The starting design is a 79-residue minibinder against an HDOD domain-containing protein from Shewanella. All structures and binding effects here come from computation, and none is an experimental result.

Target: MANYTLSAKSITDATQSAQFDLLIKNVPVPEIREILKHDDPINELYRLVRNDAALAALFLRVANSASLPVVKHFDDLKRAITKLGTLRSVNLIITYMLRQLLPSSAYDVSTQLIDYSIDTAIALDSIQRKPSSYITGISLFGGAMLVAGYADHMGINVTIGECTALNLELLPVFIRHWSFPEETLQAIELYLANEHSSIALAISAVAHKHRLSPFPGVDSSLPERQIIEVVSCINANLFF

Starting design: MEERRKSREENLYFIRYLMREGLSPSLREVFREFNVPEGIERMSDEKLEELANELARFIMRGENSPEDLRRILERFFGR

The two are predicted to dock like this:
């Protein structure tokens, strides 16, 4: 029987091995974010989205342009991307591609982690409304995603609780590995030092909504009223 | 900054788009098993928005299983 430990140290050491292939090495997060700096970002986003009918449907819905004629799908999609704007379009594409980070062999755990990540992004975006809020929020269960990916590579079954228990310890490892914005790394460092109340509130709201108790990173000093207000924002699904 | 709530027509368009071309053929057939085209005409605005949101989350989670889609639709069209 293998004597490995499912621990933050073991997973961190594994990510430093040249022989370990983590889930997201080929996910084009930096390339997608670089579109924000291109001369014609709307057209480049259109090219990414147009060949994926499900992703195109999400864009049409998120941009509140569902009344557009189906026959003119491509024209409708460029309008949706233009209306949504380049930042939100990049965030939506990255969120949609997060599913590629998670193992199909642990589908139930992967589905829950995606739900938590989306809810955290909505929560943080509703609280502080900075350009980095959504992408920072989407990253906040990344440590748990590393656990799921590591376990899959090792042929180990894991529970959602085992993944989330190690989330905070692994979060800096995840953020650096996947080339998230420097502002996201800085926000997460403040949160881990107990100096980022908006992230603490977002995490507490997600834990409350999903009945994750005990959950690492919940701030028990936050007023329940405040938490419930953020949960209401998540449940309204205003982003979608 | 507040985002606008989707109207009934926007939610209908999204659901109809998924039924006609936004999902794989096997997923689209599940909508017919539940008589969704007829059923959404009778739904309240609130329930229709709930359904559209669940379908958007289904897509965002990368779900591609007819059984998972049946679970969603059962919540809205089951007895």
């Amino acid at each position: 029987m293998a004597n490995y430990t499912l621990s933050a140290k073991s997973i961190t050491d594994a990510t430093q091995s040249a022989q370990f292939d983590l889930l997201i090495k080929n996910v084009p997060v930096p390339e997608i974010r670089e579109i924000l700096k291109h001369d014609d970002p709307i057209n480049e986003l259109y090219r990414l989205v147009r060949n994926d009918a499900a992703l195109a449907a999400l864009f049409l819905r998120v941009a509140n342009s569902a009344s557009l004629p189906v026959v003119k799908h491509f024209d409708d999609l460029k309008r949706a991307i233009t209306k949504l704007g380049t930042l939100r379009s990049v965030n939506l594409i990255i969120t949609y591609m997060l599913r590629q980070l998670l193992p199909s062999s642990a589908y139930d755990v992967s589905t829950q982690l995606i739900d938590y990540s989306i809810d955290t992004a909505i929560a943080l975006d509703s609280i502080q409304r900075k350009p980095s809020s959504y992408i920072t929020g989407i990253s906040l269960f990344g440590g748990a995603m590393l656990v799921a990916g590591y376990a899959d590579h090792m042929g180990i079954n894991v529970t959602i609780g085992e993944c989330t228990a190690l989330n905070l310890e692994l979060l800096p490892v995840f953020i650096r590995h996947w080339s998230f914005p420097e502002e996201t790394l800085q926000a997460i460092e403040l949160y881990l030092a107990n100096e980022h109340s908006s992230i603490a509130l977002a995490i507490s709201a997600v834990a409350h909504k999903h009945r994750l108790s005990p959950f690492p990173g919940v701030d028990s000093s936050l007023p329940e009223r405040q938490i419930i207000e953020v949960v209401s924002c998540i449940n309204a699904n205003l982003f979608f | 900054m507040e985002e606008r709530r989707k109207s009934r027509e926007e939610n209908l368009y999204f659901i109809r788009y998924l039924m006609r071309e936004g999902l794989s053929p096997s997923l689209r057939e599940v909508f017919r098993e539940f008589n969704v085209p007829e059923g959404i005409e009778r739904m309240s605005d609130e329930k229709l928005e709930e359904l559209a949101n669940e379908l958007a989350r289904f897509i965002m989670r990368g779900e591609n299983s007819p059984e998972d889609l049946r679970r969603i639709l059962e919540r809205f069209f089951g007895r």

The binder sits mainly on helices 1 and 4. In helix 4, I59 and M60 cover a largely nonpolar patch around target L58, while in helix 1, F14 and Y17 lie against target A57. Binder N11 and N53 both hydrogen-bond to target R61, and binder R57 and R61 form salt bridges with target D119 and D115, respectively. All substitutions are in the binder.

## Mutant 1

E to K at position 10 and L to F at position 18 are predicted to impair binding severely. In the baseline, binder E10 rests against target N64 and A66, and L18 grazes target A57. The mutant cannot be placed reliably, so contacts cannot distinguish charge reversal from added bulk as the cause.

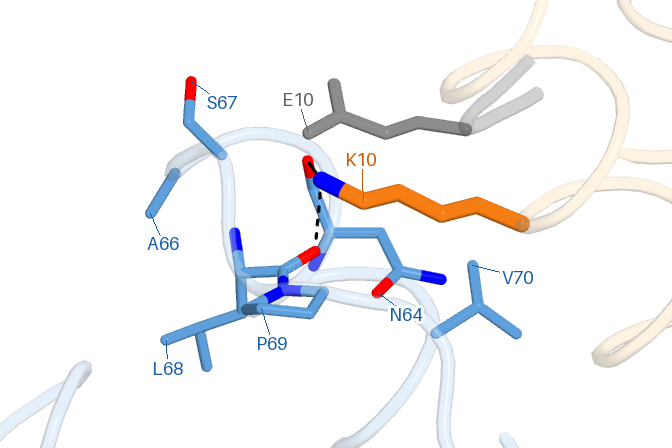
E to K at position 10 near target N64 and A66, with the old side chain gray, the new one orange and target residues blue. Only one of the repeated predictions is pictured each time, with dashes for its possible hydrogen bonds; the text follows the consensus of the predictions, so the two can differ.

## Mutant 2

With N to S at position 53, R to H at position 57 and I to Q at position 59, predicted affinity falls sharply. No dependable pose emerges. Plausibly, serine is too short to reach target R61, histidine cannot sustain the bridge to target D119, and glutamine is too polar for target A54 and L58.

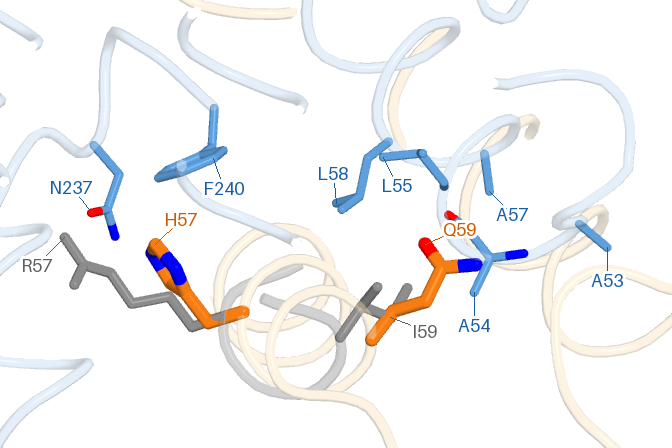
I to Q at position 59 and R to H at position 57, overlaid on the baseline pose, with target A54, L58 and F240.

## Mutant 3

K to R at position 6 with E to P at position 10 is predicted to be neutral, and the baseline stays. In a shifted pose, binder R6 gives up lysine's hydrogen bond to the target F240 backbone, while P10 still meets target N64. Salt bridges to target R88 and D119 also disappear, suggesting that neither is essential.

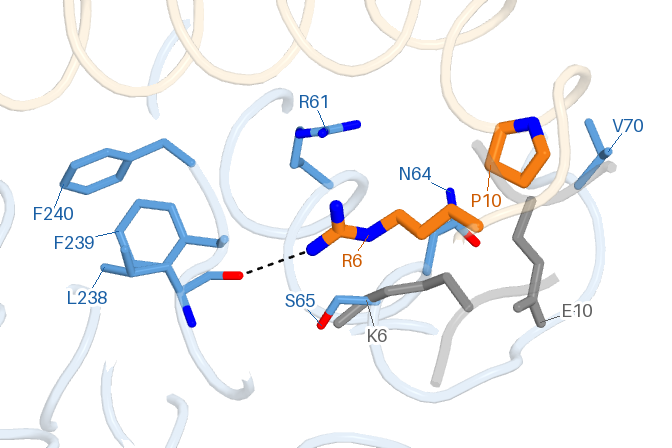
K to R at position 6 and E to P at position 10, with target R61, N64 and F240.

## Mutant 4

This mutant carries Y to Q at position 13, F to A at position 14 and I to P at position 59, and is predicted to bind far worse. Its placement is uncertain. It removes rings that cover target V70, A57 and R61 in the baseline, and proline may distort helix 4.

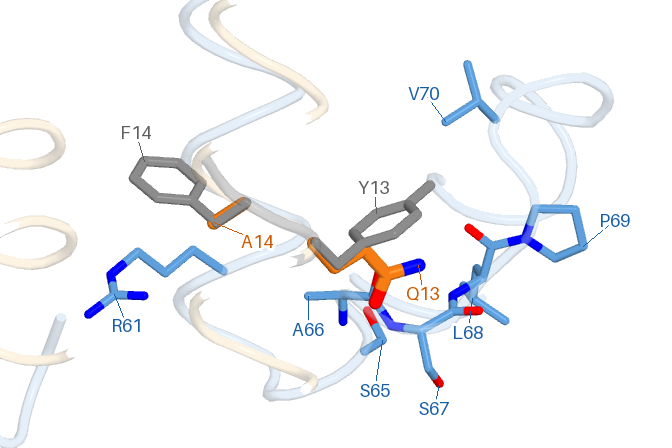
Y to Q at position 13 and F to A at position 14, overlaid on the baseline pose, with target R61 and V70.

## Mutant 5

R to Q at position 4, E to Y at position 21 and G to D at position 62 are predicted to be strongly deleterious. Originally, binder R4 leans on target N64, while E21 and G62 only brush target A53 and R99. These modest contacts do not explain the loss, and the mutant has no trustworthy pose.

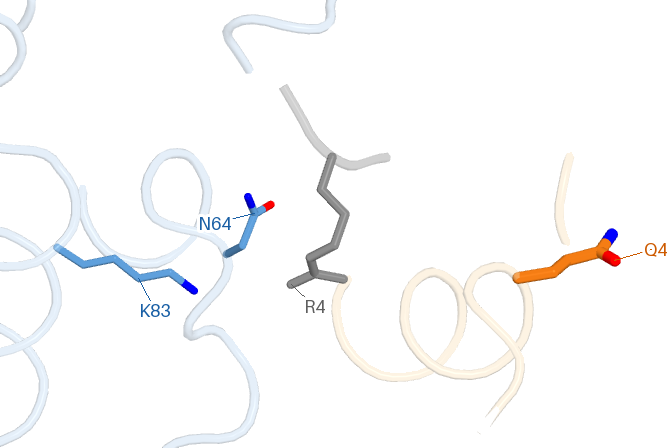
R to Q at position 4, overlaid on the baseline pose, with target N64 and K83.

## Mutant 6

After E to V at position 2, K to L at position 6 and Y to F at position 17, predicted affinity falls. The new pose is unresolved. Leucine cannot reproduce a lysine side-chain hydrogen bond to the target F240 backbone, but mutant 3 tolerates that loss, so the cause remains open.

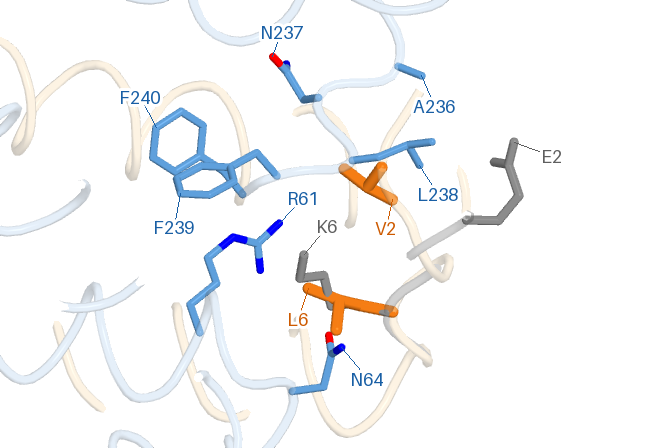
K to L at position 6 and E to V at position 2, overlaid on the baseline pose, with target R61, N64 and F240.

## Mutant 7

G to A at position 22 and N to R at position 64 are predicted to improve binding, and both enter the baseline. Alanine firms up a glancing contact with target A53 and may steady helix 1, while binder K6 gains a hydrogen bond to target N64. Binder R64 sits near the like-charged target R99, which offers no obvious advantage.

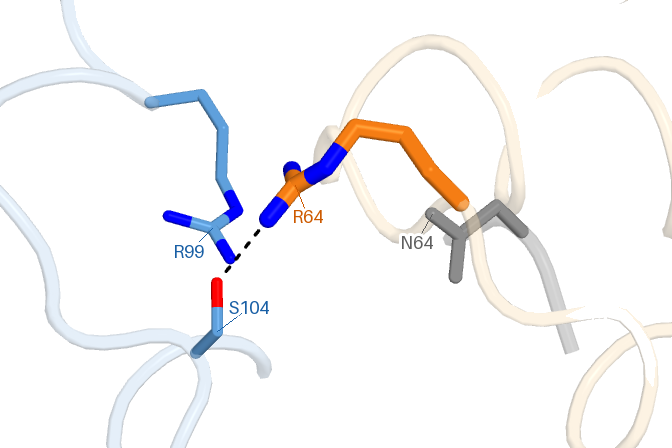
N to R at position 64, with target R99 and S104.

## Mutant 8

With Y to R at position 17, R to L at position 57 and R to Q at position 64, the design is predicted to bind worse. Binder R17 keeps contact with target A57 but trades target A53 for L60. The pose shifts, and new backbone hydrogen bonds to target Q100 may not offset losing binder R61's bridge to target D115.

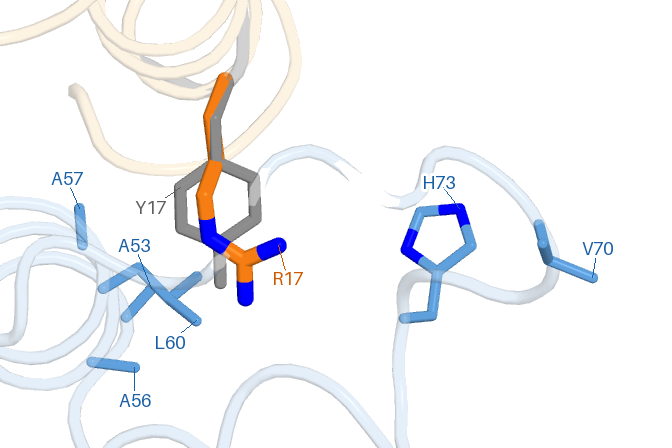
Y to R at position 17, with target A53, A57 and L60.

## Mutant 9

A to L at position 56 plus E to S at position 63 is predicted to impair binding greatly. No reliable pose results. Binder A56 lies just within reach of target L58 and R61, so leucine may crowd them, though losing E63's contact with target Y107 could also matter.

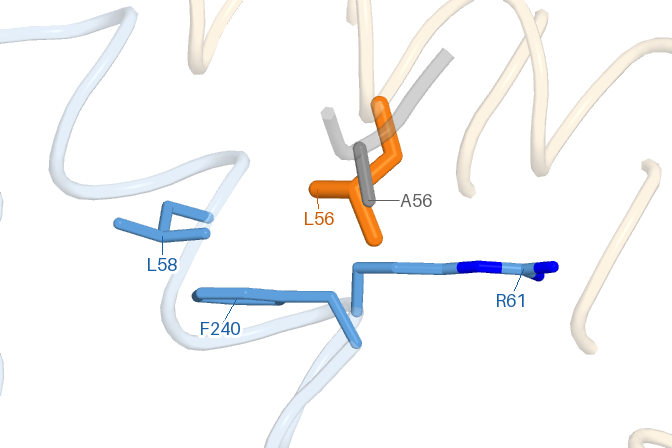
A to L at position 56, with target L58, R61 and F240.

## Mutant 10

R to N at position 61 and D to L at position 68 leave predicted affinity about unchanged, and neither is kept. Asparagine forfeits the salt bridge to target D115, but the binder shifts and the backbones of its I59 and M60 hydrogen-bond to target Q100, perhaps compensating. Binder L68 makes no lasting contact.

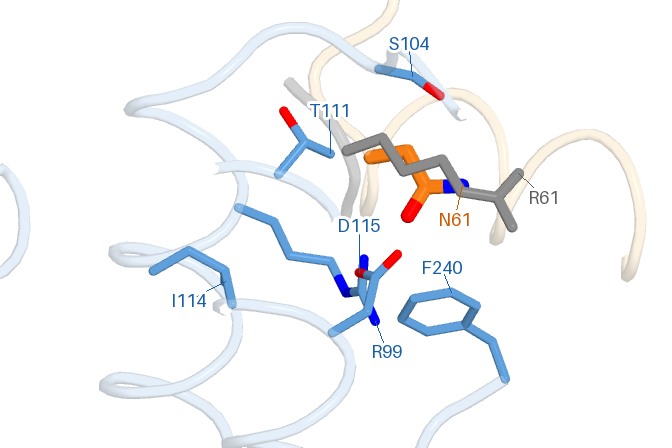
R to N at position 61, with target R99, S104 and D115.

## Mutant 11

Together, M to V at position 1, A to K at position 56 and E to D at position 63 are predicted to be highly deleterious. The complex cannot be modelled with confidence. Lysine would bring bulk and positive charge beside target R61, and the shorter aspartate might miss target Y107.

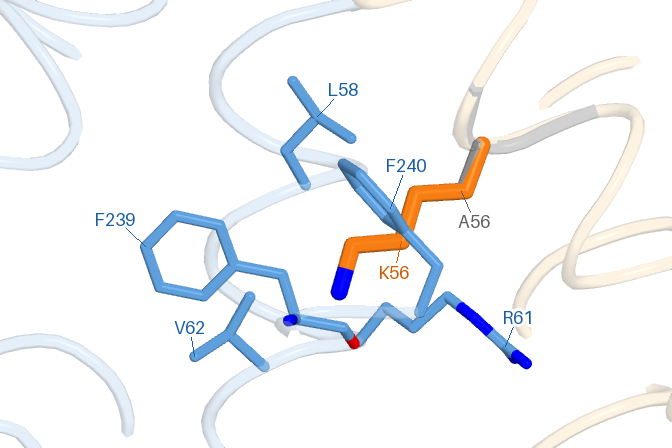
A to K at position 56, overlaid on the baseline pose, with target L58 and R61.

## Mutant 12

With E to D at position 9, A to T at position 52 and R to L at position 64, predicted affinity falls steeply. Binder E9 and A52 only skim target L68 and R61, and the mutant's placement is unclear, so contacts explain little. Aspartate and threonine favor helices less than the residues they replace, which may contribute.

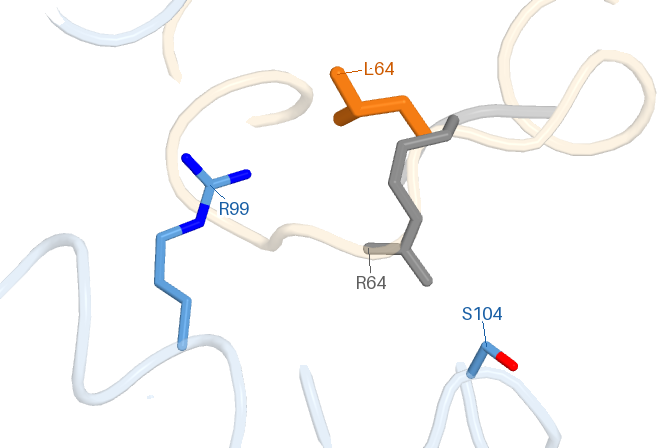
R to L at position 64, with target R99 and S104.

## Mutant 13

E to S at position 2, Y to E at position 13 and S to R at position 65 are predicted to be strongly beneficial, and all are carried forward. Where serine made no stable contact, binder R65 lies against target Y107 and pairs with target D108. Binder R57 also gains contacts with target I118 and the D115 backbone. These additions may drive the gain, since binder E13 loses tyrosine's contacts with target S67 and V70, and S2 only grazes target N237.

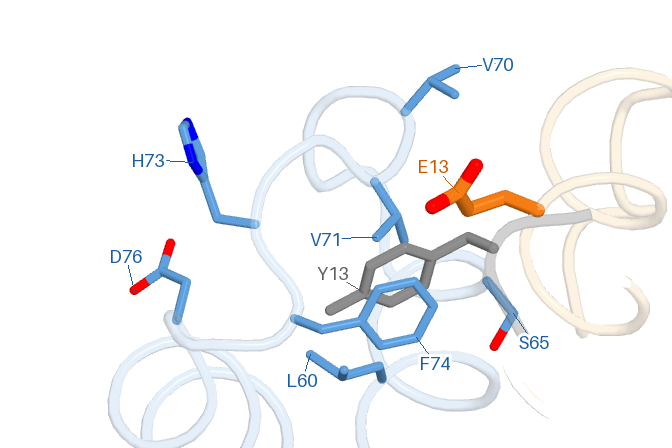
Y to E at position 13, with target V70, V71 and F74.

## Mutant 14

Combining N to D at position 53 with A to Y at position 56 is predicted to impair binding severely. Locally the fit looks attractive: binder D53 forms a salt bridge with target R61, and Y56 reaches target L58, V62 and the F239 backbone. However, binder R57 loses its recent gains and R65 loses its bridge to target D108, suggesting that the large ring disturbs how the helix sits.

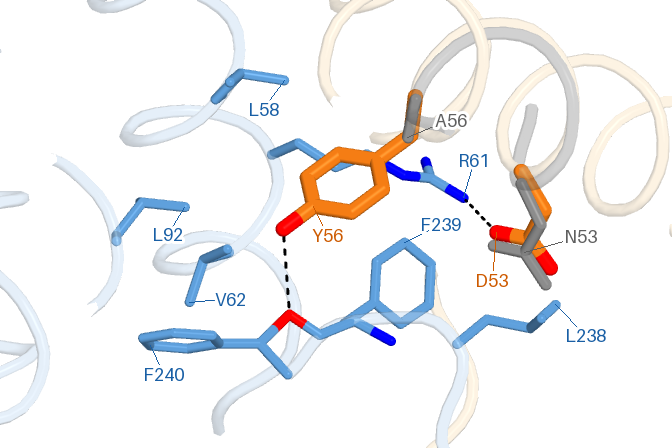
A to Y at position 56 and N to D at position 53, with target L58, R61 and F239.

## Mutant 15

Carrying E to I at position 10, L to I at position 18 and R to L at position 57, this mutant is predicted to bind much worse. It finds no convincing pose. Leucine cannot replace binder R57's salt bridges to target D115 and D119, a likely cost, although the isoleucines may also unsettle helix 1.

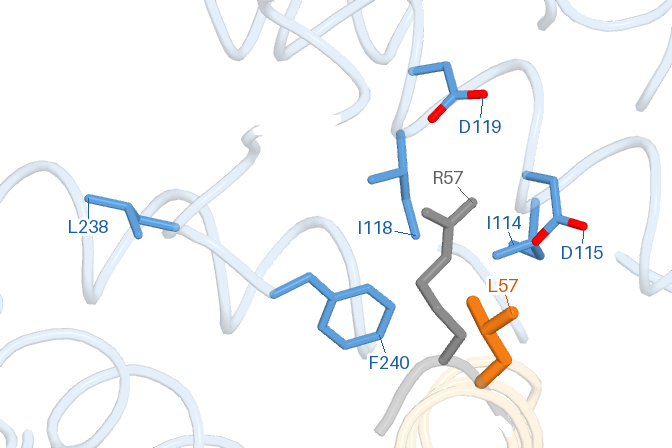
R to L at position 57, with target D115, I118 and D119.

## Mutant 16

E to Q at position 10, M to I at position 60 and R to S at position 65 lower predicted affinity sharply. Branched isoleucine fails to reach target L92 and I118 as the longer methionine does, and serine gives up target Y107 and D108. Either loss could be responsible.

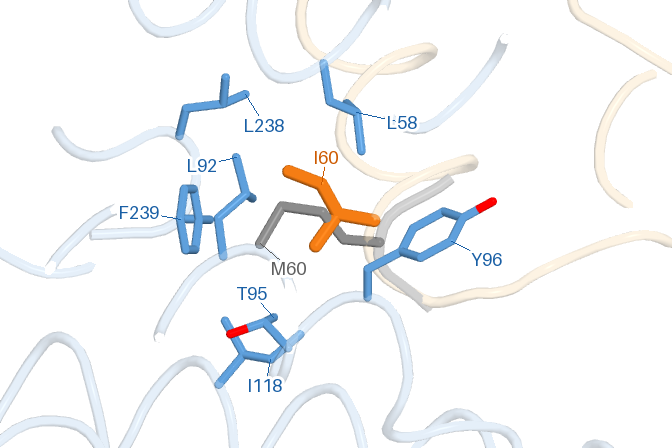
M to I at position 60, with target L58, L92, T95 and I118.

## Mutant 17

With R to K at position 5, N to G at position 35 and R to I at position 61, predicted affinity rises, and all three are kept. Positions 5 and 35 make no stable target contact before or after. Binder I61 gives up the bridge to target D115 and nestles among target L102, S104, Y107, S110 and T111. As the pose shifts, binder F58 meets target Y107, and R57 settles against target D115 while releasing D119. The broader packing plausibly outweighs the lost charge pairs.

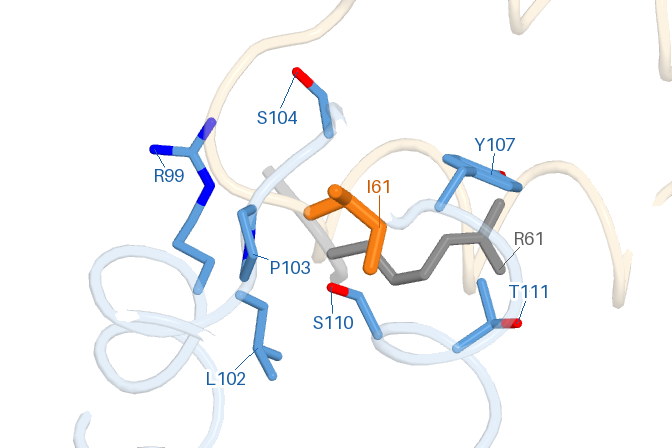
R to I at position 61, with the old binder overlaid on the new pose, near target L102, Y107 and T111.

## The final design and what the predictions favor

Mutant 17 is the best design overall, with a confidently modelled interface and far better predicted binding than the start.

Final design: MSERKKSREENLEFIRYLMREALSPSLREVFREFGVPEGIERMSDEKLEELANELARFIMIGERRPEDLRRILERFFGR

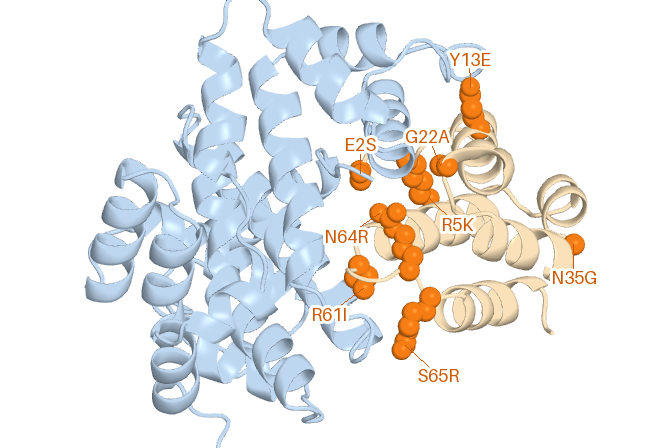
The final complex, with the target pale blue, the binder pale orange and side chains that differ from the start as orange spheres.

The predictions favor a nonpolar center at binder positions 59 to 61: isoleucine against target A54 and L58, a long, flexible methionine reaching target T95 and I114, and isoleucine beside target L102 and Y107. The neighboring backbone, including binder G62, hydrogen-bonds to target R99. On helix 1, aromatic F14 and Y17 and small A22 cover target A57 and A53, while binder N11 and N53 supply neutral hydrogen-bond partners for target R61.

Arginines appear to suit the acidic edge. Binder R57 pairs with target D115, and in the final pose binder R71 pairs with target D108 while R65 bonds to the target S104 backbone.

The predictions argue against bulk at position 56, glutamine or proline at 59, isoleucine at 60 and losing arginine at 57. Every mutant combines substitutions, so each of these single-position preferences remains an inference.